The target is a TCTP domain-containing protein from Euphyllophyta.

Target sequence: MLVYQDLLTGDELLSDSFPYKEIENGALWEVEGKWVVTGSVDVDIGANPSAEGGGEDEGVDDQAVKVVDIVDTFRLQEQPPFDKKQFVAYIKKYIKSLSAKLEGEQQDQFKKTIEGATKYLLGKIKDLQFFVGESMHDDSTLVFAYYKDGAADPTFLYFAHGLKEIKC

Starting minibinder, 63 residues: SRRARREARAAAERIRLLAADGDPRLVYLAMKLHMIMMAVRDGDWEAFDRVDLLSDSPADLQQ

Here is the predicted structure of the unmutated complex.
């Protein structure tokens, strides 16, 4: 099993349970998410030990809770939308931080491809949702989501060079 | 030169991408993004650090 961590923070952001495609010359990973029904009914019912509270149907509404599989699995934390200025400021900081961590061919590929990735994201910035990993550290990479035309499920975008592969 | 023509096209593309709404402040932001990307390509981290993103006044476009 492969897990992909944020290279800067160590947060788990993805795994090989979620296939990816490379876009923008390998600078971005494109991953399809899916809305799933996740029930916490068994947890809520089991967490209520009171005999008086034997509320048989009170947990049924939790079965209708829908979550995006990737967001739930990796506990991604949604952020307020970035405007163009905020995004350019983020990208400037991220480029420096990531370049300091990368070496050799990975650093070279990042430098060659980050401009294309930045343009791609700016072109759809008004349609993006923004996430960070569970820790919400200041150094966290952004993870993006948007809906393709007509799609019911979101598409996620990751900075490929900001992911560290961990064999578990 | 070929490099100069490529840089002019890249700068124009960034301006179009960021300032498509016609906001002059976004034109200034596009120029700053161009300077950032040139610095990355050249490996010039002093130039990179000098790009100031805090100012976006339209008056700064005259400087």
């Amino acid at each position: 099993m492969l897990v992909y961590q944020d290279l800067l923070t160590g947060d788990e952001l993805l795994s090989d349970s979620f296939p990816y495609k490379e876009i923008e010359n390998g600078a971005l990973w494109e991953v399809e998410g899916k809305w799933v029904v996740t029930g916490s009914v068994d947890v809520d019912i089991g967490a209520n030990p009171s005999a008086e509270g034997g509320g048989e149907d009170e947990g049924v509404d939790d079965q209708a809770v829908k979550v995006v599989d990737i967001v739930d699995t990796f506990r991604l934390q949604e952020q307020p939308p970035f405007d163009k200025k905020q995004f350019v400021a983020y990208i400037k900081k991220y480029i420096k931080s990531l370049s300091a961590k990368l070496e050799g061919e990975q650093q070279d590929q990042f430098k060659k491809t980050i401009e294309g990735a930045t343009k791609y994201l700016l072109g759809k910035i008004k349609d993006l949702q923004f996430f960070v990993g569970e820790s919400m550290h200041d150094d966290s990479t952004l993870v993006f989501a948007y809906y393709k035309d007509g799609a019911a499920d979101p598409t996620f975008l990751y900075f490929a060079h900001g992911l560290k592969e961990i064999k578990c | 030169s070929r490099r100069a023509r490529r840089e002019a096209r890249a700068a124009a593309e960034r301006i179009r991408l960021l300032a498509a709404d016609g906001d002059p402040r976004l034109v200034y932001l596009a120029m700053k993004l161009h300077m950032i990307m040139m610095a990355v390509r050249d490996g010039d981290w002093e130039a990179f650090d000098r790009v100031d993103l805090l100012s976006d006044s339209p008056a700064d476009l005259q400087q």

All the structures and changes in binding described here are computed predictions, not measurements.

The first round puts aspartate in place of the binder's Leu26, which sits in helix 2 against the target's Lys84. This should make binding no different, so the starting design remains the parent sequence, the best so far. Asp26 forms a salt bridge with Lys84, as does the binder's Asp21, and the charge pairing seems to be worth about as much as the packing it replaces.

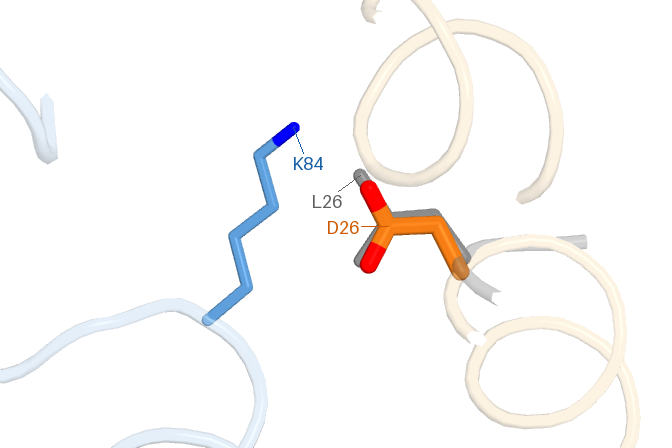
Aspartate (orange) in place of Leu26 (gray), with the target's Lys84 (blue). Only one of the repeated predictions is pictured each time, with dashes for its possible hydrogen bonds; the description keeps to bonds found in a majority of the models.

Round two puts glutamates in place of Val51 and Leu53, in the loop after helix 3. Val51 makes a backbone hydrogen bond to the target's Lys92, while Leu53 lies across Val88, Ala89 and Lys92. The variant is predicted to be destabilizing for binding and is dropped. Glu51 and the neighbouring Asp52 both pair with Lys92, but Glu53 finds no lasting partner and the binder's Leu33 leaves Val88. The salt bridges probably cannot repay the lost nonpolar contact.

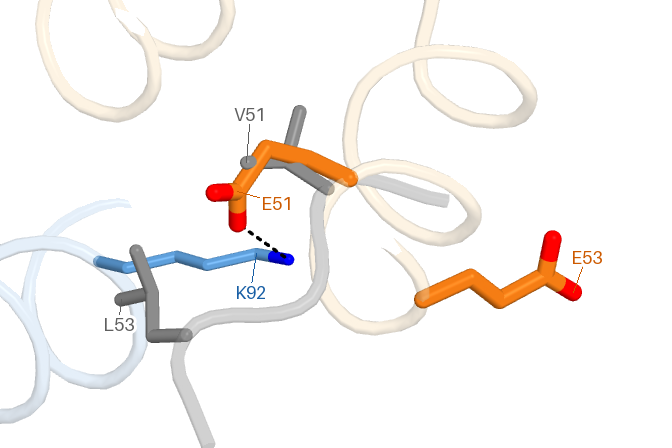
Glutamates in place of Val51 and Leu53 near the target's Lys92, with the old binder overlaid on the new pose.

Next come aspartate in place of Leu29 and tyrosine in place of Ile36, both in helix 2. Leu29 touches the target's Lys84, Lys85 and Val88, and Ile36 rests on Lys92. The pair is flagged for a possible large loss of affinity and set aside. The binder can no longer be placed reliably on the target. A charge beside Val88 or a bulky ring against Lys92 could each be responsible.

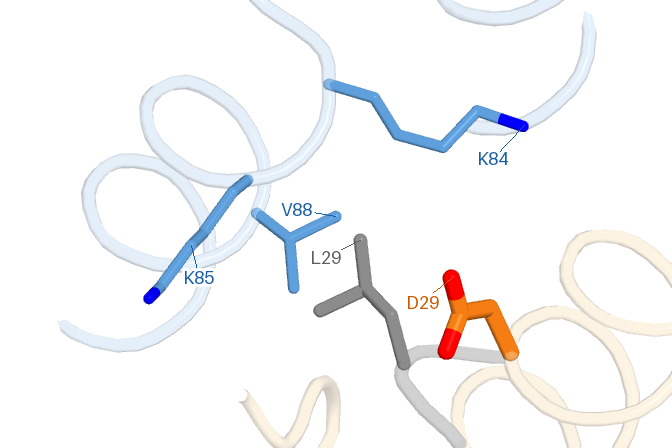
Aspartate in place of Leu29, with the target's Lys84, Lys85 and Val88.

Round four tries tryptophans in place of Leu17, a helix 1 residue with no steady contact, and Asp21, a loop residue that grazes the target's Lys84. Adding them should leave binding about the same, and the parent sequence stands. Trp17 reaches the target's Lys119 and Leu122, and Trp21 covers Lys84 and Leu122, while the binder's Leu26 comes off Lys84. The rings may partly be trading one contact for another.

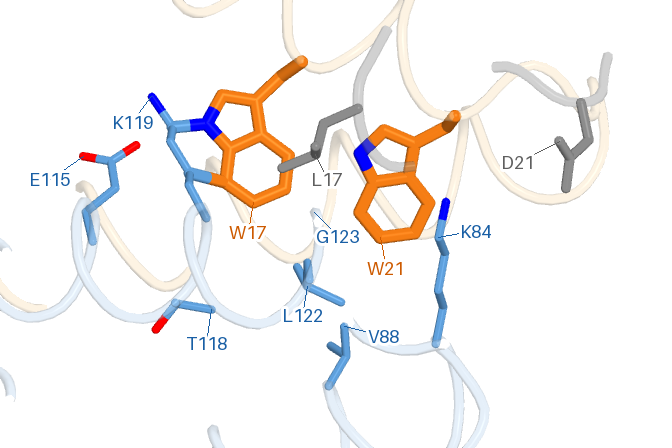
Tryptophans in place of Leu17 and Asp21, with target residues including Lys84, Lys119 and Leu122.

Round five puts leucine in place of Trp45, which lies in helix 3 against the target's Ile95 and Ser99. The computed verdict is strongly destabilizing for binding, so tryptophan stays. No dependable pose emerges. Since leucine is also hydrophobic, the likely shortfall is in size and shape, for it lacks a broad aromatic face.

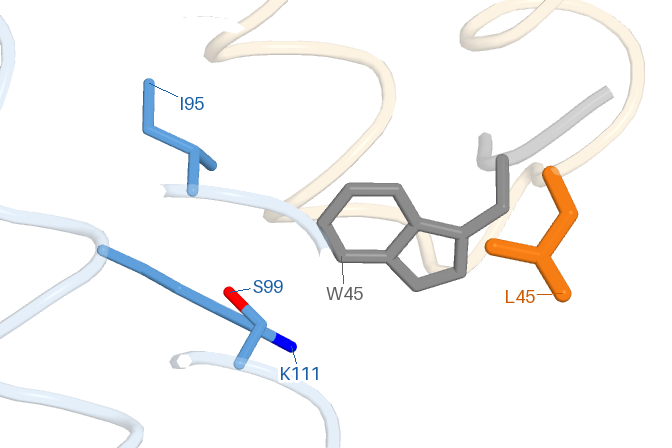
Leucine in place of Trp45, with the target's Ile95, Ser99 and Lys111.

In helix 1, phenylalanine goes in place of Leu18, which has a backbone hydrogen bond to the target's Lys84. The prediction flags little or no change in affinity, and leucine is retained. Phe18 settles against the target's Lys84 and Leu122, but this packing brings no evident advantage.

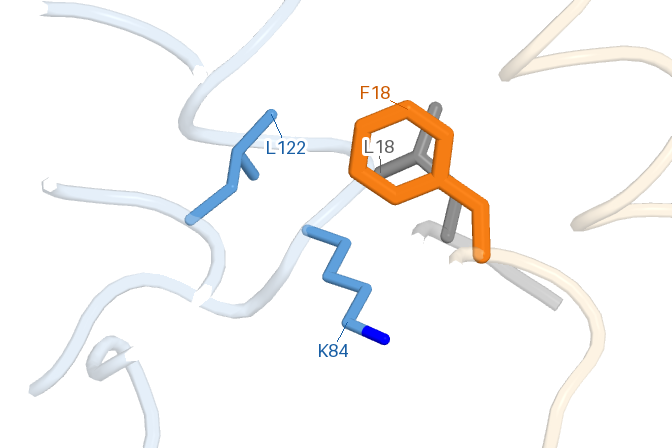
Phenylalanine in place of Leu18, with the target's Lys84 and Leu122.

Round seven puts leucine in place of Glu13, a helix 1 residue with no persistent target contact in this parent sequence. Binding should be no different, and the substitution is not kept. Leu13 also stays clear of the target, which probably explains the indifference.

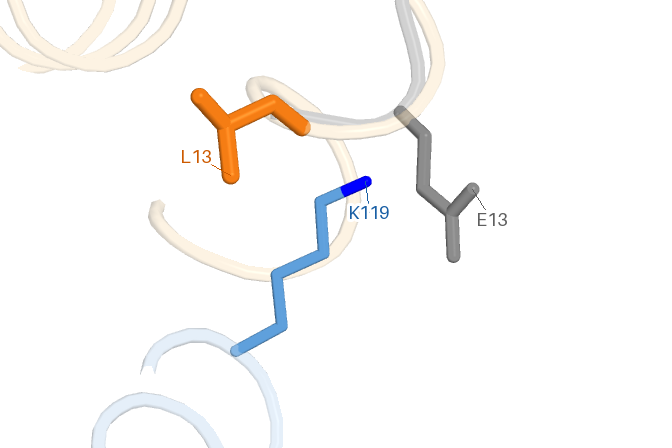
Leucine in place of Glu13, with the target's Lys119.

Round eight combines tyrosine in place of Asp49 with aspartate in place of Val51. Asp49, in helix 3, forms a salt bridge with the target's Lys96, and Val51 has its backbone bond to Lys92. This variant is modelled as severely destabilizing for binding and is discarded. There is no trustworthy pose to inspect, so the lost salt bridge and the new charge in the loop are both suspects.

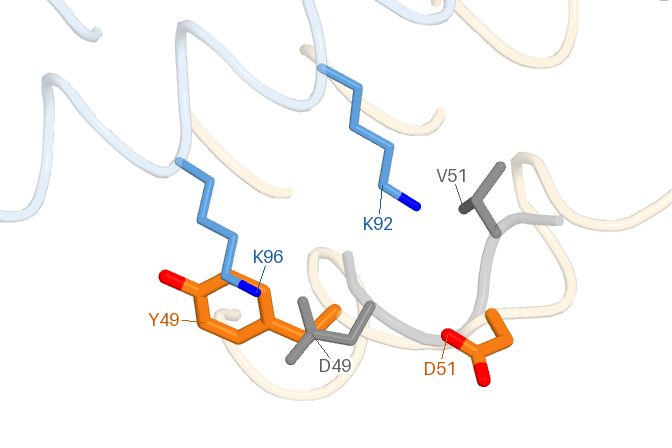
Tyrosine in place of Asp49 and aspartate in place of Val51, with the target's Lys92 and Lys96.

Round nine takes tyrosine in place of Asp49 alone, again changing the partner of the target's Lys96. It is flagged for a possible loss of affinity, plain but smaller than that of the pair, and Asp49 stays. Tyr49 leans on Lys96 and the binder's Leu17 gains a backbone bond to Lys84, yet neither appears to replace the charge pair. The comparison suggests that aspartate at 51 does further harm, at least alongside Tyr49.

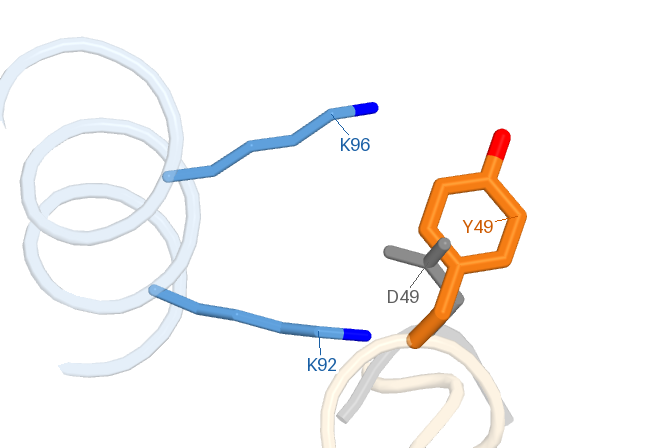
Tyrosine in place of Asp49, with the target's Lys92 and Lys96.

Back in helix 2, serine goes in place of Met37, which nestles among the target's Ile95, Glu115 and Thr118. This should make binding much weaker, so methionine remains. Ser37 touches only Glu115, and the pose shifts. The binder's His34 picks up Glu115 and its Leu33 moves from Val88 to Lys119, while Leu26 loses Lys84 and Leu29 loses Lys85. Methionine's long nonpolar side chain probably holds the whole helix in register.

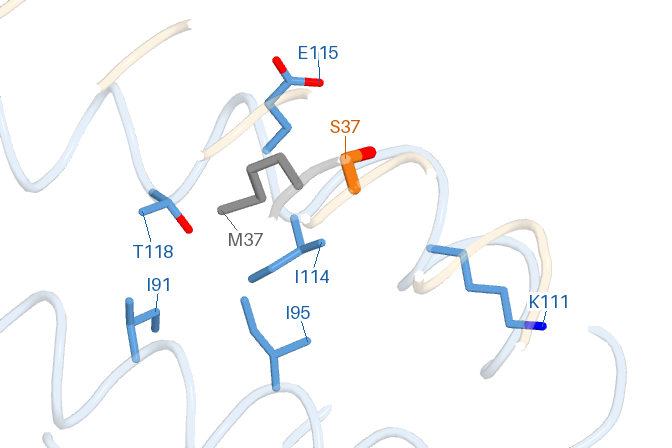
Serine in place of Met37, with target residues including Ile95, Glu115 and Thr118.

Round eleven puts proline in place of Leu53, the loop residue covering the target's Val88, Ala89 and Lys92. The predicted verdict is stabilizing for binding, and this becomes the parent sequence. Pro53 keeps the same partners. The binder's Leu54 now meets Ala89 and its Asp49 adds a backbone bond to Lys92, though Leu26 slips off Lys84. Proline restricts the backbone, so it may hold the loop in a shape that suits the target.

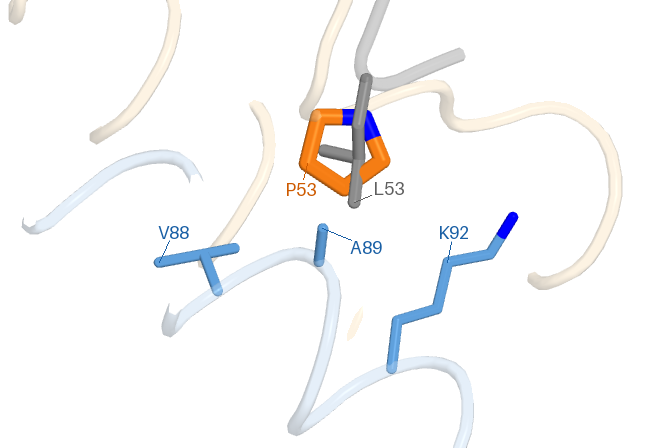
Proline in place of Leu53, with the target's Val88, Ala89 and Lys92.

Round twelve brings phenylalanine in place of Arg14 and alanine in place of Asp21. Arg14, in helix 1, is salt-bridged to the target's Glu115, while Asp21 has no regular partner. The pair is flagged for a possible gain in affinity, and both are carried forward. Phe14 spreads over the target's Glu115, Lys119 and Leu122, Ala21 stays off the surface, and the binder's Leu26 returns to Lys84. A ring against leucine and the aliphatic stems of charged residues is a plausible explanation, but neither substitution is tested alone.

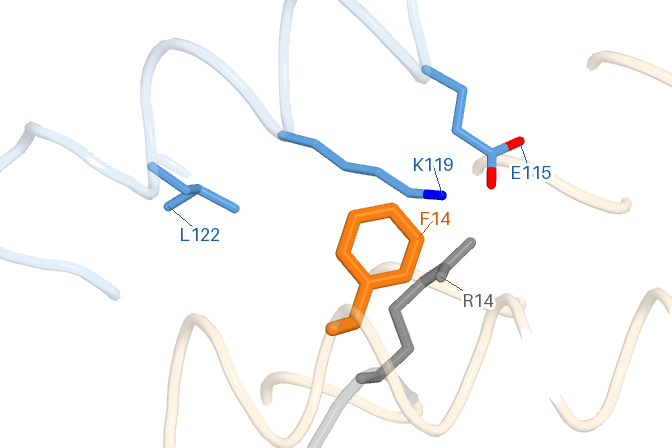
Phenylalanine in place of Arg14, with the target's Glu115, Lys119 and Leu122.

Next are arginine in place of Ala10, which brushes the target's Glu115 from helix 1, and proline in place of Ala20, a loop residue without a steady contact. Adding them should make binding tighter, and both join the parent sequence. Arg10 still only skims Glu115, and Pro20 just reaches the target's Lys84, so the contacts do not explain the gain. Longer-range attraction and a stiffer loop are both possibilities.

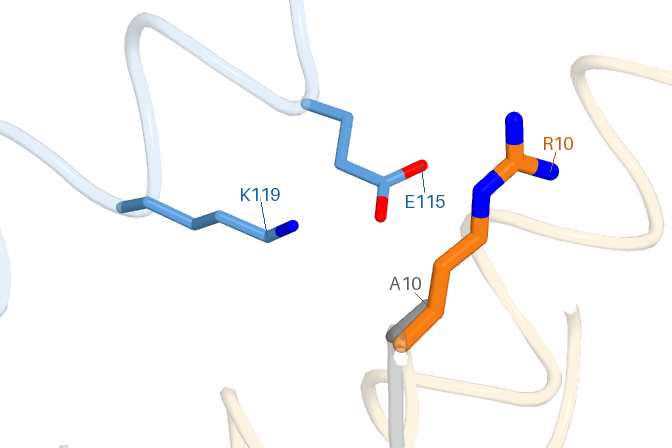
Arginine in place of Ala10, with the target's Glu115 and Lys119.

Round fourteen puts leucine in place of Ile36, against the target's Lys92, and tyrosine in place of Trp45, which now touches Ile95, Lys96 and Ser99. The variant is computed to be neutral for binding and is not adopted. Leu36 holds on to Lys92, while Tyr45 only grazes Lys111. The binder's Phe48 loses its bond to Lys92 and its contact with Lys96, and Leu33 gains Thr118. Set beside leucine at 45, this hints that an aromatic ring matters there, although the contacts do not show why tyrosine suffices.

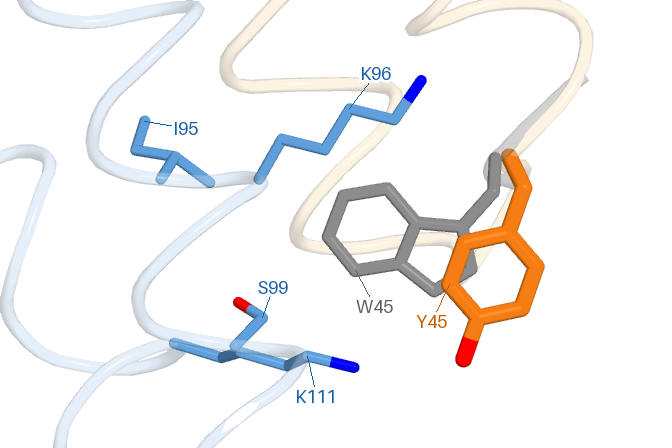
Tyrosine in place of Trp45, with the target's Ile95, Lys96, Ser99 and Lys111.

Round fifteen tries glutamines in place of Leu29, over the target's Lys84, Lys85 and Val88, and Val51, bonded to Lys92. The prediction flags no real shift in affinity, and the parent sequence is unchanged. Gln29 keeps only a light touch on Lys85, while Gln51 preserves the backbone bond. Elsewhere, some backbone bonds are exchanged for others and the binder's Leu26 leaves Lys84. Leu29's packing thus looks dispensable here, which points to the negative charge or to Tyr36 as the trouble in round three.

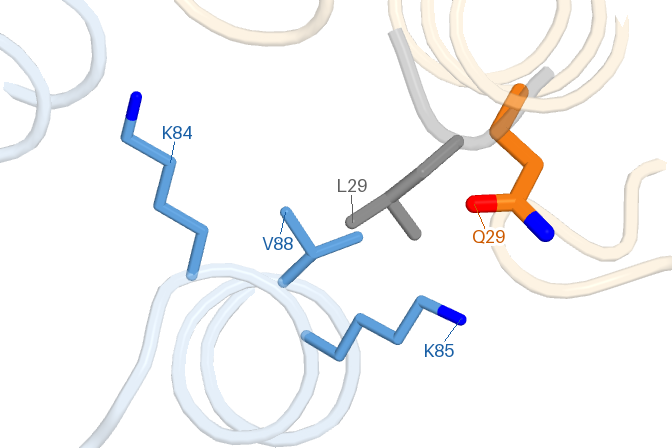
Glutamine in place of Leu29, with the target's Lys84, Lys85 and Val88.

Aspartate in place of Leu26 then returns, together with alanine in place of Leu54. Leu26 rests on the target's Lys84, and Leu54, in the loop, on Lys85 and Ala89. Together they should make binding no different, and neither is kept. Asp26 again pairs with Lys84, and Ala54 makes a backbone hydrogen bond to Lys85. Polar contacts seem able to stand in for packing around these lysines.

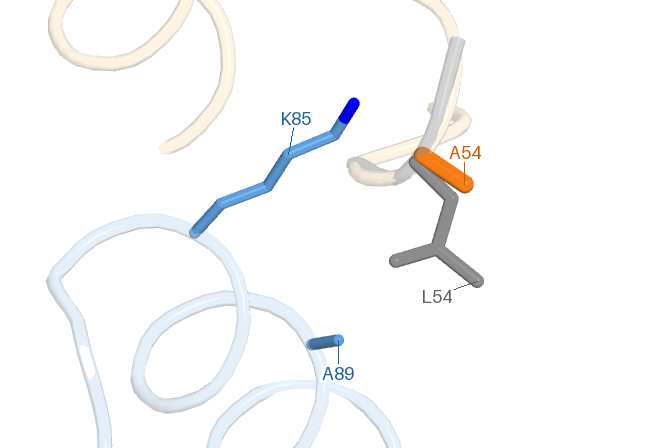
Alanine in place of Leu54, with the target's Lys85 and Ala89.

Round seventeen puts glutamine in place of Leu17, which by now lies against the target's Lys119 and Leu122, and glutamate in place of Ile36, on Lys92. The modelled verdict is destabilizing for binding, and the variant is dropped. Gln17 hydrogen-bonds to the backbone of the target's Gly123, and Glu36 adds a salt bridge to its contact with Lys92. The binder's Leu18 gains Val88, but Pro53 loses it, Val40 leaves Ile95, and Asp49 gives up its bond to Lys92. Partly burying polar groups may cost more than their new bonds return, though the loss cannot be pinned on either one.

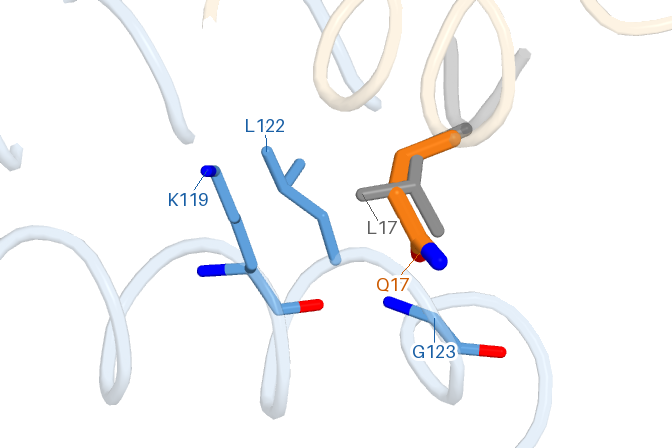
Glutamine in place of Leu17, with the target's Lys119, Leu122 and Gly123.

Round eighteen places tryptophan where Ile36 meets the target's Lys92, and aspartate in place of Arg41, a helix 2 residue salt-bridged to Glu115. The pair is flagged for a possible large loss of affinity and is rejected. Trp36 contacts the target's Val88 and Lys92, while Asp41 sets a negative charge beside Glu115. The binder's Arg10 now pairs with Glu115 and Leu18 reaches Val88, but Leu29 loses Lys84, Val40 loses Ile95, and Asp49 loses its bond to Lys92. Charge repulsion and crowding by the larger ring could both contribute.

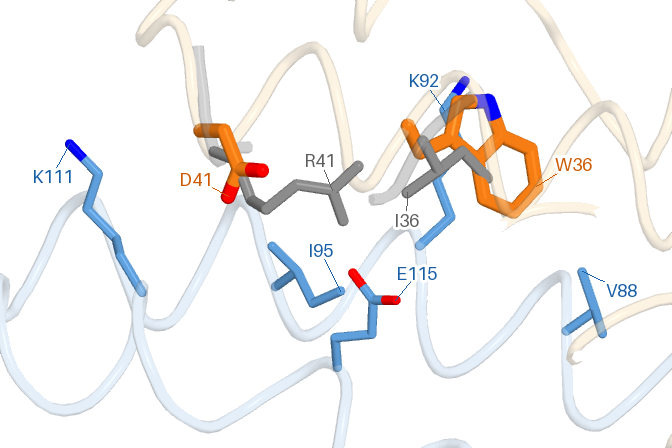
Tryptophan in place of Ile36 and aspartate in place of Arg41, with target residues including Val88, Lys92 and Glu115.

The best design overall is the parent sequence from round thirteen, which is predicted to bind far better than the start. It carries arginine in place of Ala10, phenylalanine in place of Arg14, alanine in place of Asp21, and prolines in place of Ala20 and Leu53.

Final sequence: SRRARREARRAAEFIRLLAPAGDPRLVYLAMKLHMIMMAVRDGDWEAFDRVDPLSDSPADLQQ

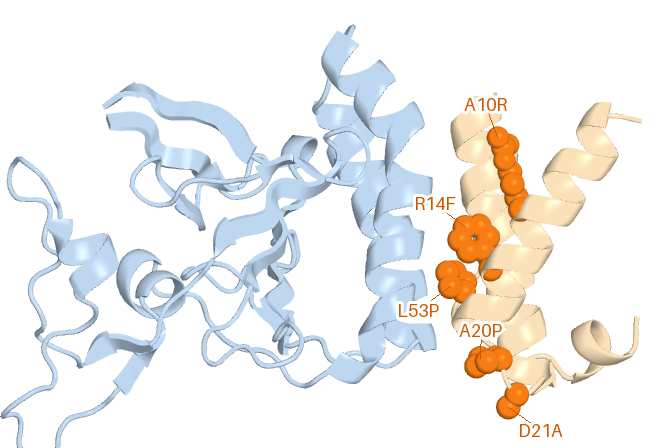
The whole final complex, with the target pale blue, the binder pale orange and the side chains that differ from the start as orange spheres.

The predictions favor a binder that covers the target's helical patch of Val88, Ile95 and Leu122, along with the stems of the surrounding lysines. In the confidently modelled final interface, the binder's Leu33, Ile36, Met37, Val40, Trp45 and Phe48 form the centre. The preferred side chains are long and nonpolar at 37, aromatic at 45, and medium-sized and aliphatic at 36. On the flanks, proline is favored at 53, and the best design lays Phe14 and Leu17 against the target's Lys119 and Leu122.

Around that centre, the predictions favor complementary charges, with the binder's Asp49 facing Lys96 and its Arg41 facing Glu115. Its Glu13 and Asp56 also pair with Lys119 and Lys85, respectively. Binder positions 13, 18, 26 and 54 tolerate the replacements tried, and 29 and 51 accept glutamine. The clearest things to avoid are serine at 37, leucine at 45 and tyrosine at 49. On the weaker evidence of paired substitutions, the predictions also disfavor acids at 29, 36, 41, 51 and 53, glutamine at 17, and large rings at 36. A new salt bridge is not expected to help if the nonpolar packing around it loosens.